# Minibinder design against a YdeI/OmpD-associated family protein

The target is a YdeI/OmpD-associated family protein from Alphaproteobacteria.

Target sequence: MSYFPYRFEGEIVHHDVGSETYAYTVVFLPGELAQKLPLKTYPRLRVSGEIGEHPFEAALTPVRGCWYILLSRKMLRTLGSGVGDIVEVCFDIADQDAVNVPKALQEALSANRKMDRLWKAQTAGKQRGLAYRVASAKTLATQNKRISEVFGILSGKLDMRGKPVD

Starting binder: VSRRIKDPRIRRELRLLSRDFFDWRRNDPDGDPPNGAEGPEDFLEFFFDLYPDVDPEDIPEGFFDFLREFAAEAAQ

The two are predicted to dock like this:
């Protein structure tokens, strides 16, 4: 039985971002809890746990001296919740450097010292984004295309869309 | 007057990455999502993970206008 050392209840609220048609939907981290977390070292601290008994992973997003968790519309549907509702959030600090590298990508990197070196020079966030690009492929053909795009991005030949850099 | 991401390279990347995300959602939502992001909040978390110094309030208003169209579909 897993135990999450950090927990709070929070109201789901909007964070207005200047749009007439959209606001972020968020749960603010209590200030007392924020003081217990290594937020000076990791301003976007990655955490994992449960919101209302549903698993989640997120980064604590900094805004004007506070932090919040951004809630997707999918998560809100799963919770059956919306703005004004109270939810329980339980979490632990995640491994900030963890990247789930798909097997095919790891094999391709291992076979190419130059690309492996360029890969290791990236931030964990960029590694996660590039790995996710490969992991989201539904077919082997798309997976191989995405691996080639990752190598083009690492070498500076392609932008993050996989298009030639002008 | 909207706030802006200060670094013009990062502004350009947001514009181009979000365009690919919206083009995928509009034209081929059953296909593979670019960069793995299946929804607009997933896309924003992916983007903030790439550029952790970007203030959420500096995201251009026009990006959110596109979200209005997809928010109605994502609620299904």
């Amino acid at each position: 039985m897993s135990y999450f050392p950090y927990r709070f209840e929070g109201e789901i609220v909007h964070h207005d971002v200047g749009s007439e048609t959209y606001a972020y939907t968020v749960v603010f981290l209590p200030g007392e809890l924020a003081q217990k977390l290594p937020l000076k070292t990791y301003p976007r601290l990655r955490v994992s746990g449960e919101i209302g008994e549903h698993p989640f992973e997120a980064a604590l997003t900094p805004v004007r001296g506070c932090w919040y968790i951004l809630l997707s519309r999918k998560m809100l549907r799963t919770l059956g919740s919306g703005v004004g509702d109270i939810v329980e959030v339980c979490f632990d600090i995640a491994d900030q450097d963890a990247v789930n590298v798909p097997k095919a990508l790891q094999e391709a990197l291992s076979a190419n010292r130059k690309m492996d070196r360029l890969w290791k020079a990236q931030t964990a966030g960029k590694q996660r984004g590039l790995a996710y690009r490969v992991a989201s492929a539904k077919t082997l053909a798309t997976q191989n295309k995405r691996i080639s795009e990752v190598f083009g991005i690492l070498s500076g030949k392609l932008d993050m869309r996989g298009k030639p850099v002008d | 007057v909207s706030r802006r991401i200060k670094d013009p390279r990062i502004r350009r990347e947001l514009r181009l990455l979000s365009r690919d995300f919206f083009d995928w959602r509009r034209n081929d939502p059953d296909g593979d999502p670019p960069n793995g992001a299946e929804g607009p909040e997933d896309f924003l978390e992916f983007f903030f993970d790439l550029y952790p110094d970007v203030d959420p309030e500096d995201i251009p208003e026009g990006f959110f206008d596109f979200l209005r169209e997809f928010a109605a579909e994502a609620a299904q």

Every structure and binding outcome described here is computed rather than measured.

## Trial 1: D20H and F48Y

Here D20H and F48Y are examined, and predicted binding is diminished. In the starting binder, Asp20 in helix 1 lies against target Arg161, and Phe48 in helix 2 against target Arg44. The edits remove a negative charge and add a ring hydroxyl, but the variant cannot be placed reliably, so contacts cannot explain the loss. Neither edit is kept.

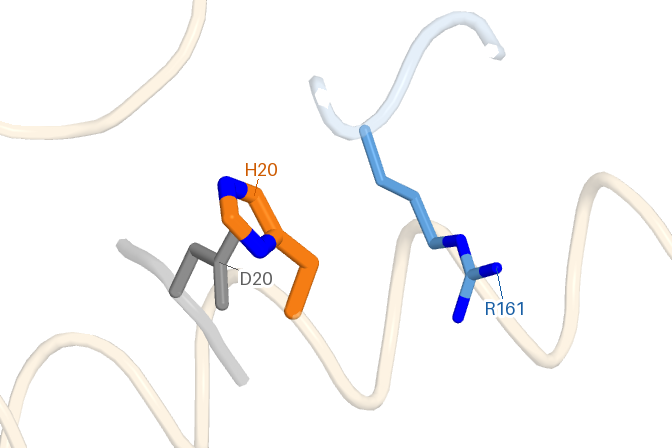
D20H beside target Arg161, with the old side chain in gray, the new one in orange and the target in blue. Throughout, dashed lines are the polar contacts of just the one model drawn; a bond that most other predictions lack is treated as absent in the text.

## Trial 2: L16Y and L50Y

On this prediction, L16Y and L50Y would leave binding about the same. Binder Tyr16 rests on target Arg161 as the leucine does. In helix 2, Tyr50 keeps target Lys126 and Met160 and also reaches Leu130. Both sites seem to have room for a ring without profiting from it, and the starting design stays.

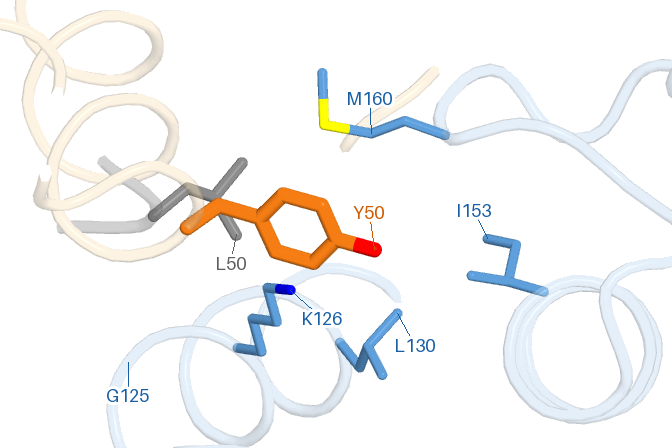
L50Y with target Lys126, Leu130 and Met160.

## Trial 3: D20Q, N35D and P56M

In terms of predicted binding, D20Q, N35D and P56M are a step backward. Beforehand, binder Asp20 touches target Arg161, and the binder's loop residue Asn35 hydrogen-bonds to target Arg133. Pro56 in helix 3 sits against target Tyr24 and Thr61, with a backbone hydrogen bond to the tyrosine. No dependable arrangement emerges for the variant, leaving the cause open, and the edits are dropped.

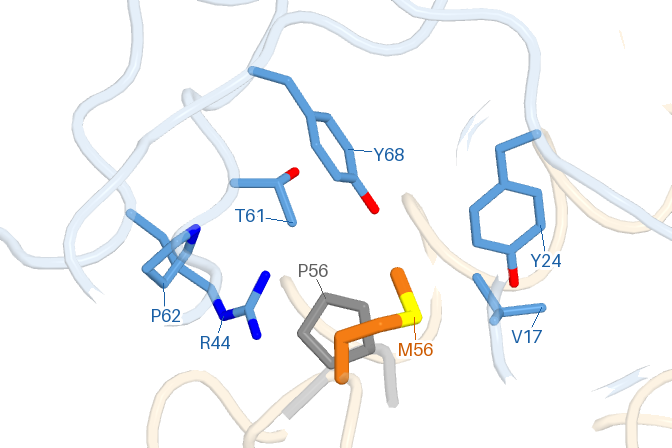
P56M with target Tyr24, Arg44 and Thr61.

## Trial 4: D49N, P60A and G62A

For D49N, P60A and G62A, the computed verdict is strongly beneficial. Asp49 in helix 2 forms salt bridges with target Arg46 and Arg128, whereas neutral Asn49 simply lies against target Gly125 and Arg128. In helix 3, Ala60 meets target Tyr24 where proline has no lasting contact, and position 62 stays off the interface.

The binder also shifts, and its Glu38 pairs with target Arg77 and Lys138. Replacing proline and glycine with alanine may steady helix 3, though no single edit can take the credit. All three are carried forward.

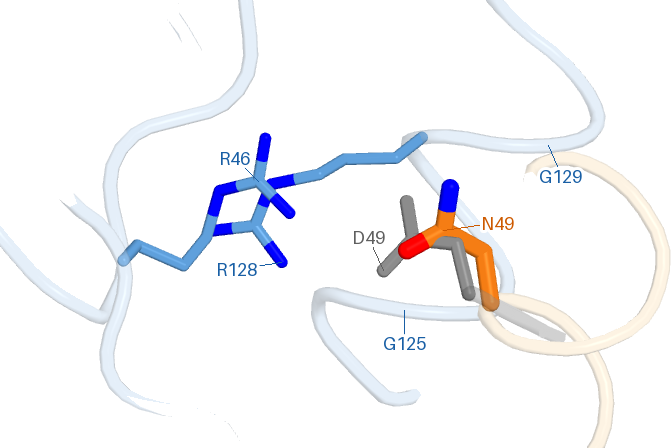
D49N with target Arg46, Gly125 and Arg128.

## Trial 5: L17V, N35E and L67K

Here L17V, N35E and L67K are examined, and modelled binding is diminished. The shorter Val17 in helix 1 only grazes target Met160 and Arg161. Binder Glu35 touches target Tyr132 in place of the hydrogen bond to Arg133, and Lys67 in helix 3 gives up the leucine's contact with target Tyr22. Reduced nonpolar packing and the lost bond could both contribute. The edits are discarded.

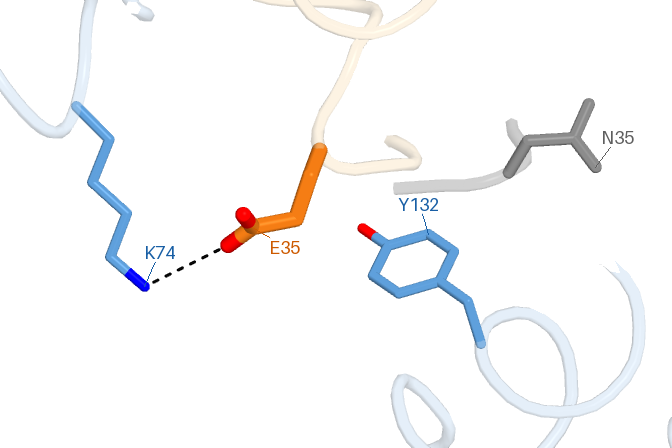
N35E with target Lys74 and Tyr132, the old binder overlaid on the new pose.

## Trial 6: F22K, F48W and A71L

On this prediction, F22K, F48W and A71L would make binding much weaker. In the best design so far, binder Phe48 fits against target Thr61 and Leu70 and makes a backbone hydrogen bond to Arg44. Trp48 retains only Thr61, and binder Val54 also loses its bond to that arginine. Binder Lys22 and Leu71 make no lasting contact, so an oversized ring at 48 is a plausible cause. None is kept.

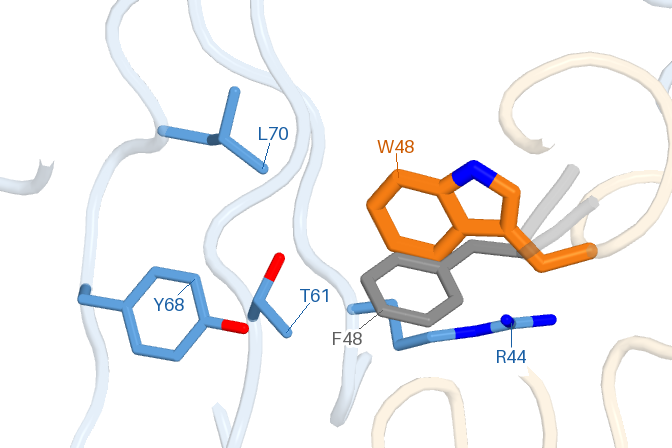
F48W with target Arg44, Thr61 and Leu70.

## Trial 7: F46A and A60G

In terms of expected binding, F46A and A60G fall behind the best design so far. Removing the ring of binder Phe46 ends its contact with target Gly129 and Met160. Binder Gly60 loses target Tyr24 and only brushes Val17, and backbone hydrogen bonds to target Arg44 disappear. Both edits remove nonpolar surface, and glycine may also loosen the helix. The pair is dropped.

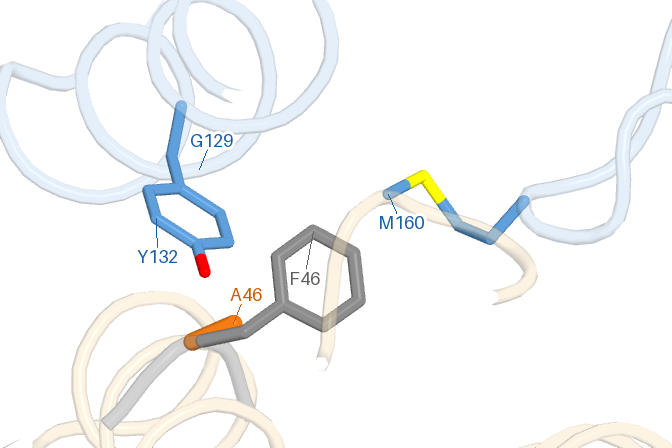
F46A with target Gly129, Tyr132 and Met160.

## Trial 8: S18T, A37P and E61L

The predicted verdict on S18T, A37P and E61L is beneficial. In the binder's loop, Pro37 settles against target Tyr132, which alanine hardly reaches. Leu61 in helix 3 meets target Tyr22, where glutamate has no steady partner, while binder position 18 remains out of contact. Added nonpolar contact with the tyrosine rings may explain the gain. All three edits are carried forward.

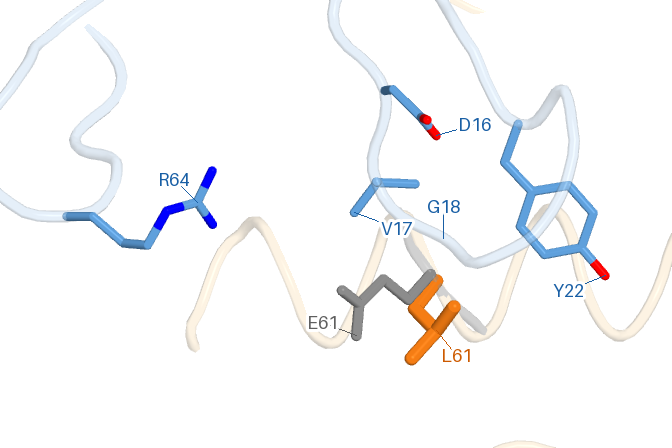
E61L with target Val17 and Tyr22.

## Trial 9: P33N and E38K

Here P33N and E38K are examined, and predicted binding is greatly diminished. Binder Asn33 loses the proline's backbone hydrogen bond to target Arg146, and position 38 goes from skimming target Tyr132 to skimming Arg73. Binder Asn35 and Pro37 lose their contacts too. This suggests a disturbance of the whole loop, perhaps through added flexibility or positive charge near a basic surface. Neither edit is kept.

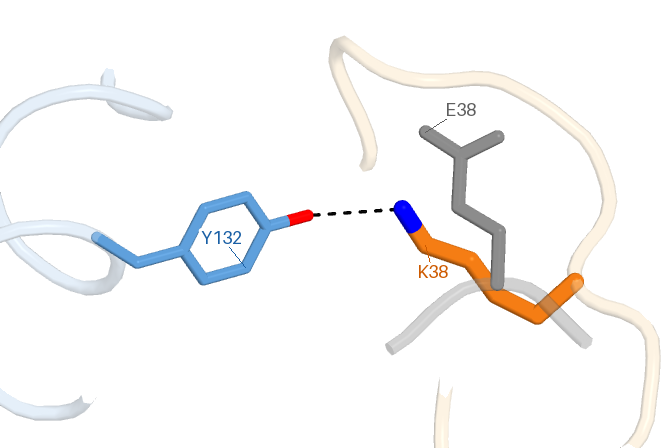
E38K with target Tyr132.

## Trial 10: E41K, P56S and E57R

On this prediction, E41K, P56S and E57R would make binding far weaker. Glu41 in helix 2 nestles among target Tyr24, Leu70, Leu71 and Ser72 and hydrogen-bonds to Thr25, including its backbone. Binder Pro56 touches target Arg44, Thr61 and Pro62, while binder Glu57 bonds to target His15 and pairs with Arg64. The variant has no reliable placement, but the charge reversals probably spoil these polar pairings. The edits are discarded.

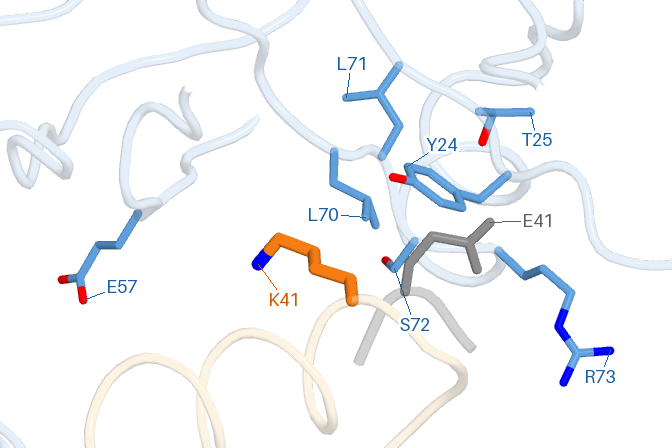
E41K with target Tyr24, Thr25, Leu70 and Ser72.

## Trial 11: G36S, P37A and E41K

In terms of modelled binding, G36S, P37A and E41K are a large step backward. Before the edits, the binder's loop holds target Tyr132 through the Gly36 backbone and the Pro37 ring, and afterward no trustworthy complex emerges. Suspicion again falls on E41K, since lysine cannot accept hydrogen bonds from target Thr25 as glutamate can, but the loop edits may share the blame. None is kept.

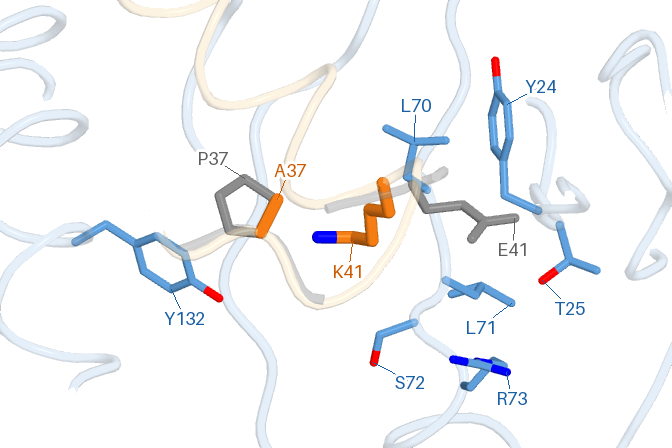
E41K and P37A with target Thr25, Leu70 and Tyr132.

## Trial 12: R25E and P37F

For R25E and P37F, the computed verdict is beneficial. Glu25 in helix 1 forms a salt bridge with target Arg73, where the binder's arginine has no lasting contact. Binder Phe37 takes over the contact with target Tyr132, offering a broader, aromatic face, and binder Glu38 gains links to target Arg73 and Arg77. Better charge matching, ring packing or both may be responsible. Both edits are carried forward.

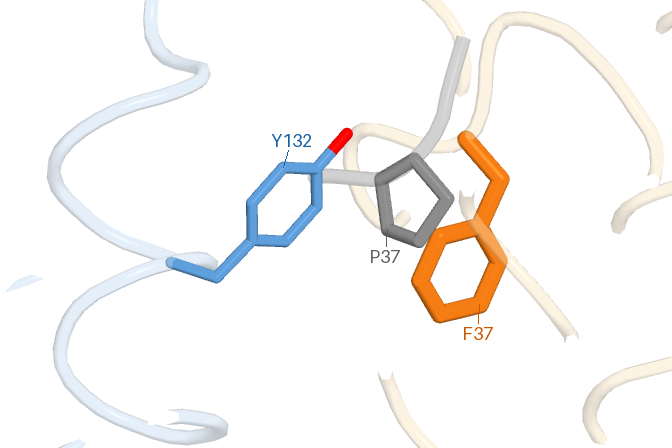
P37F with target Tyr132.

## Trial 13: N35F, V54N and L61R

Here N35F, V54N and L61R are examined, and expected binding is diminished. Binder Phe35 leans on target Arg133 and Arg161 but cannot supply the asparagine's hydrogen bond. Binder Asn54 preserves the backbone bond to target Arg44. Binder Arg61 bonds to the backbone of target Val17, yet brings positive charge close to target Arg64. The lost bond and this repulsion are plausible costs, and the edits are dropped.

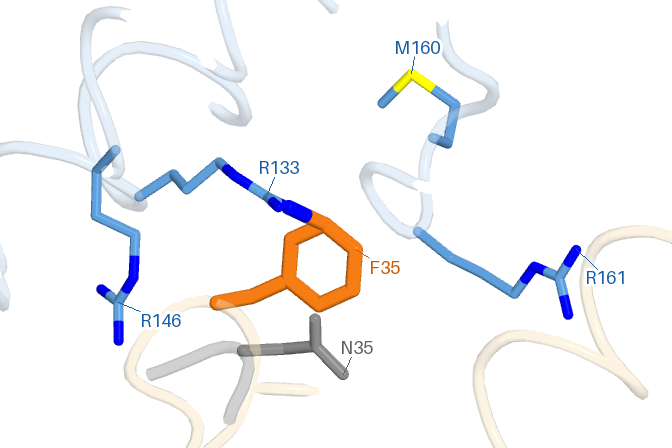
N35F with target Arg133 and Arg161.

## Trial 14: E25L, A60V and L61E

On this prediction, E25L, A60V and L61E would make little difference to binding. Binder Leu25 loses the salt bridge to target Arg73, and binder Glu61 scarcely reaches target Val17. Binder Val60 covers target Val17 and Tyr24 as alanine does. Either Glu25 and Leu61 contribute little, or the valine offsets their loss. The best design so far is unchanged.

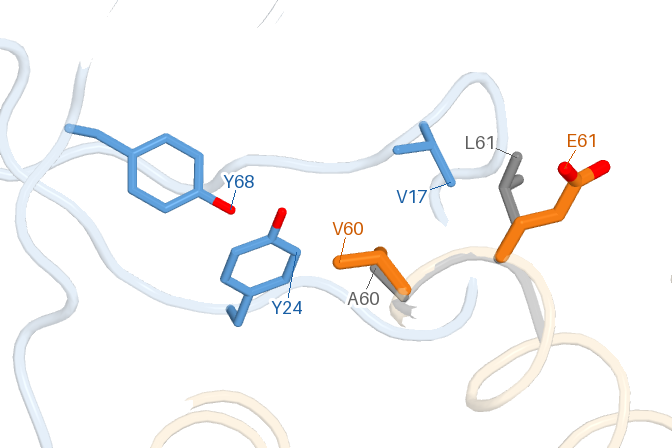
A60V and L61E with target Val17, Tyr24 and Tyr68.

## Trial 15: L17M, F37P and A60P

In terms of predicted binding, L17M, F37P and A60P lose ground. Binder Met17 adds target Met160 to its contact with Arg161, and both prolines keep their predecessors' partners, so the local contacts do not explain the result. Elsewhere, binder Val54 and Pro56 let go of target Arg44, possibly because Pro60 strains helix 3. The edits are discarded.

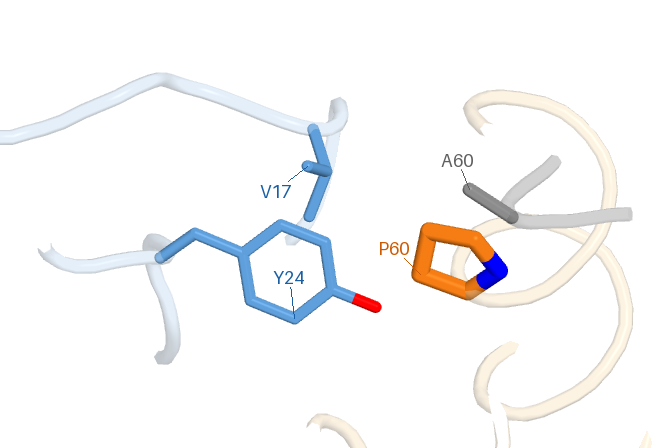
A60P with target Val17 and Tyr24.

## Trial 16: G36D, G39Q and D42W

The modelled verdict on G36D, G39Q and D42W is strongly detrimental. Binder Asp36 loses the glycine's backbone hydrogen bond to target Tyr132, and Trp42 in helix 2 loses the aspartate's contact with that same residue. Binder Gln39 only grazes target Lys74. Salt bridges from binder Glu25 and Glu38 also break, suggesting that the loop needs its glycines or cannot accommodate the nearby tryptophan. None is kept.

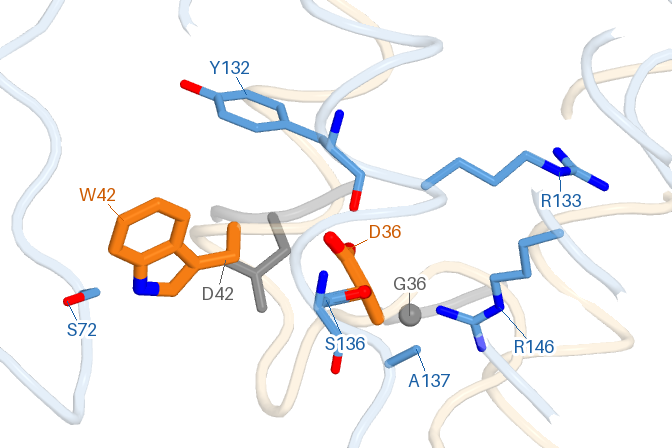
G36D and D42W with target Tyr132, Arg133 and Ser136.

## Trial 17: F46L, N49K and L50Q

Here F46L, N49K and L50Q, all in helix 2, are examined, and predicted binding falls sharply. Binder Leu46 keeps target Gly129 but loses Met160, and binder Gln50 has only a faint contact with target Lys126, on which the leucine rests. Binder Asn49 by now hydrogen-bonds to target Arg46, and lysine replaces that bond with a like charge. Repulsion and thinner packing probably combine, and the edits are dropped.

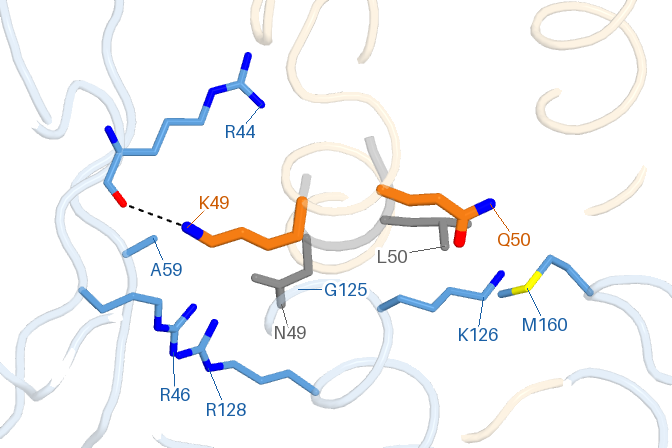
N49K and L50Q with target Arg46, Lys126 and Met160.

## The best design overall

The design from trial 12 is the best overall and is predicted to bind far better than the start, with a confidently modelled interface. It carries S18T, R25E, A37F, D49N, P60A, E61L and G62A.

Final binder: VSRRIKDPRIRRELRLLTRDFFDWERNDPDGDPPNGFEGPEDFLEFFFNLYPDVDPEDIALAFFDFLREFAAEAAQ

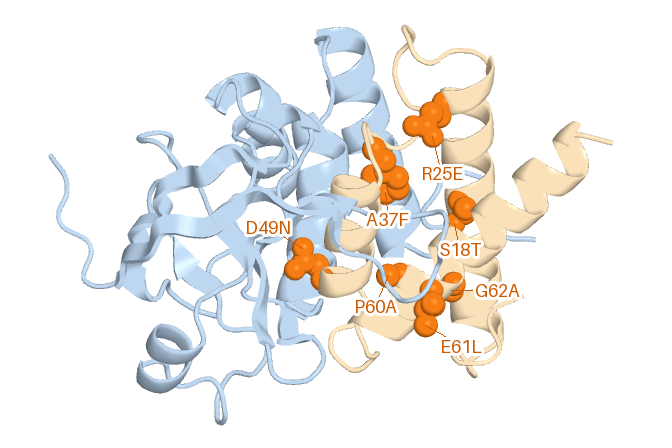
The whole final complex, with the target in pale blue, the binder in pale orange and side chains that differ from the start as orange spheres.

## What this target wants from a binder

The predictions favor acidic and neutral polar groups facing this arginine-rich surface, although every preference is inferred from edits made in combination. Binder Glu41 hydrogen-bonds to target Thr25, binder Glu38 pairs with target Arg77 and Lys138, and binder Glu57 with target Arg64. More negative charge is not always better: the favored designs have asparagine at binder positions 35 and 49, facing target Arg133 and Arg46.

For packing, the predictions favor phenylalanine at binder position 46 against target Gly129 and Met160, at 48 against target Thr61 and Leu70, and at 37 against target Tyr132. Leucine suits binder positions 17, 50 and 67, with tyrosine tolerated at 16 and 50. Binder position 60 suits alanine or valine against target Val17 and Tyr24, while 25 and 61 appear less demanding. The binder's backbone also carries the interface, bonding to target Arg44, Tyr132 and Arg146, which argues for preserving the loop around binder Pro33 and Gly36.

The predictions disfavor variants with positive charge at binder positions 38, 41, 49, 57, 61 or 67, smaller side chains at 46, larger rings at 48, and glycine or proline at 60.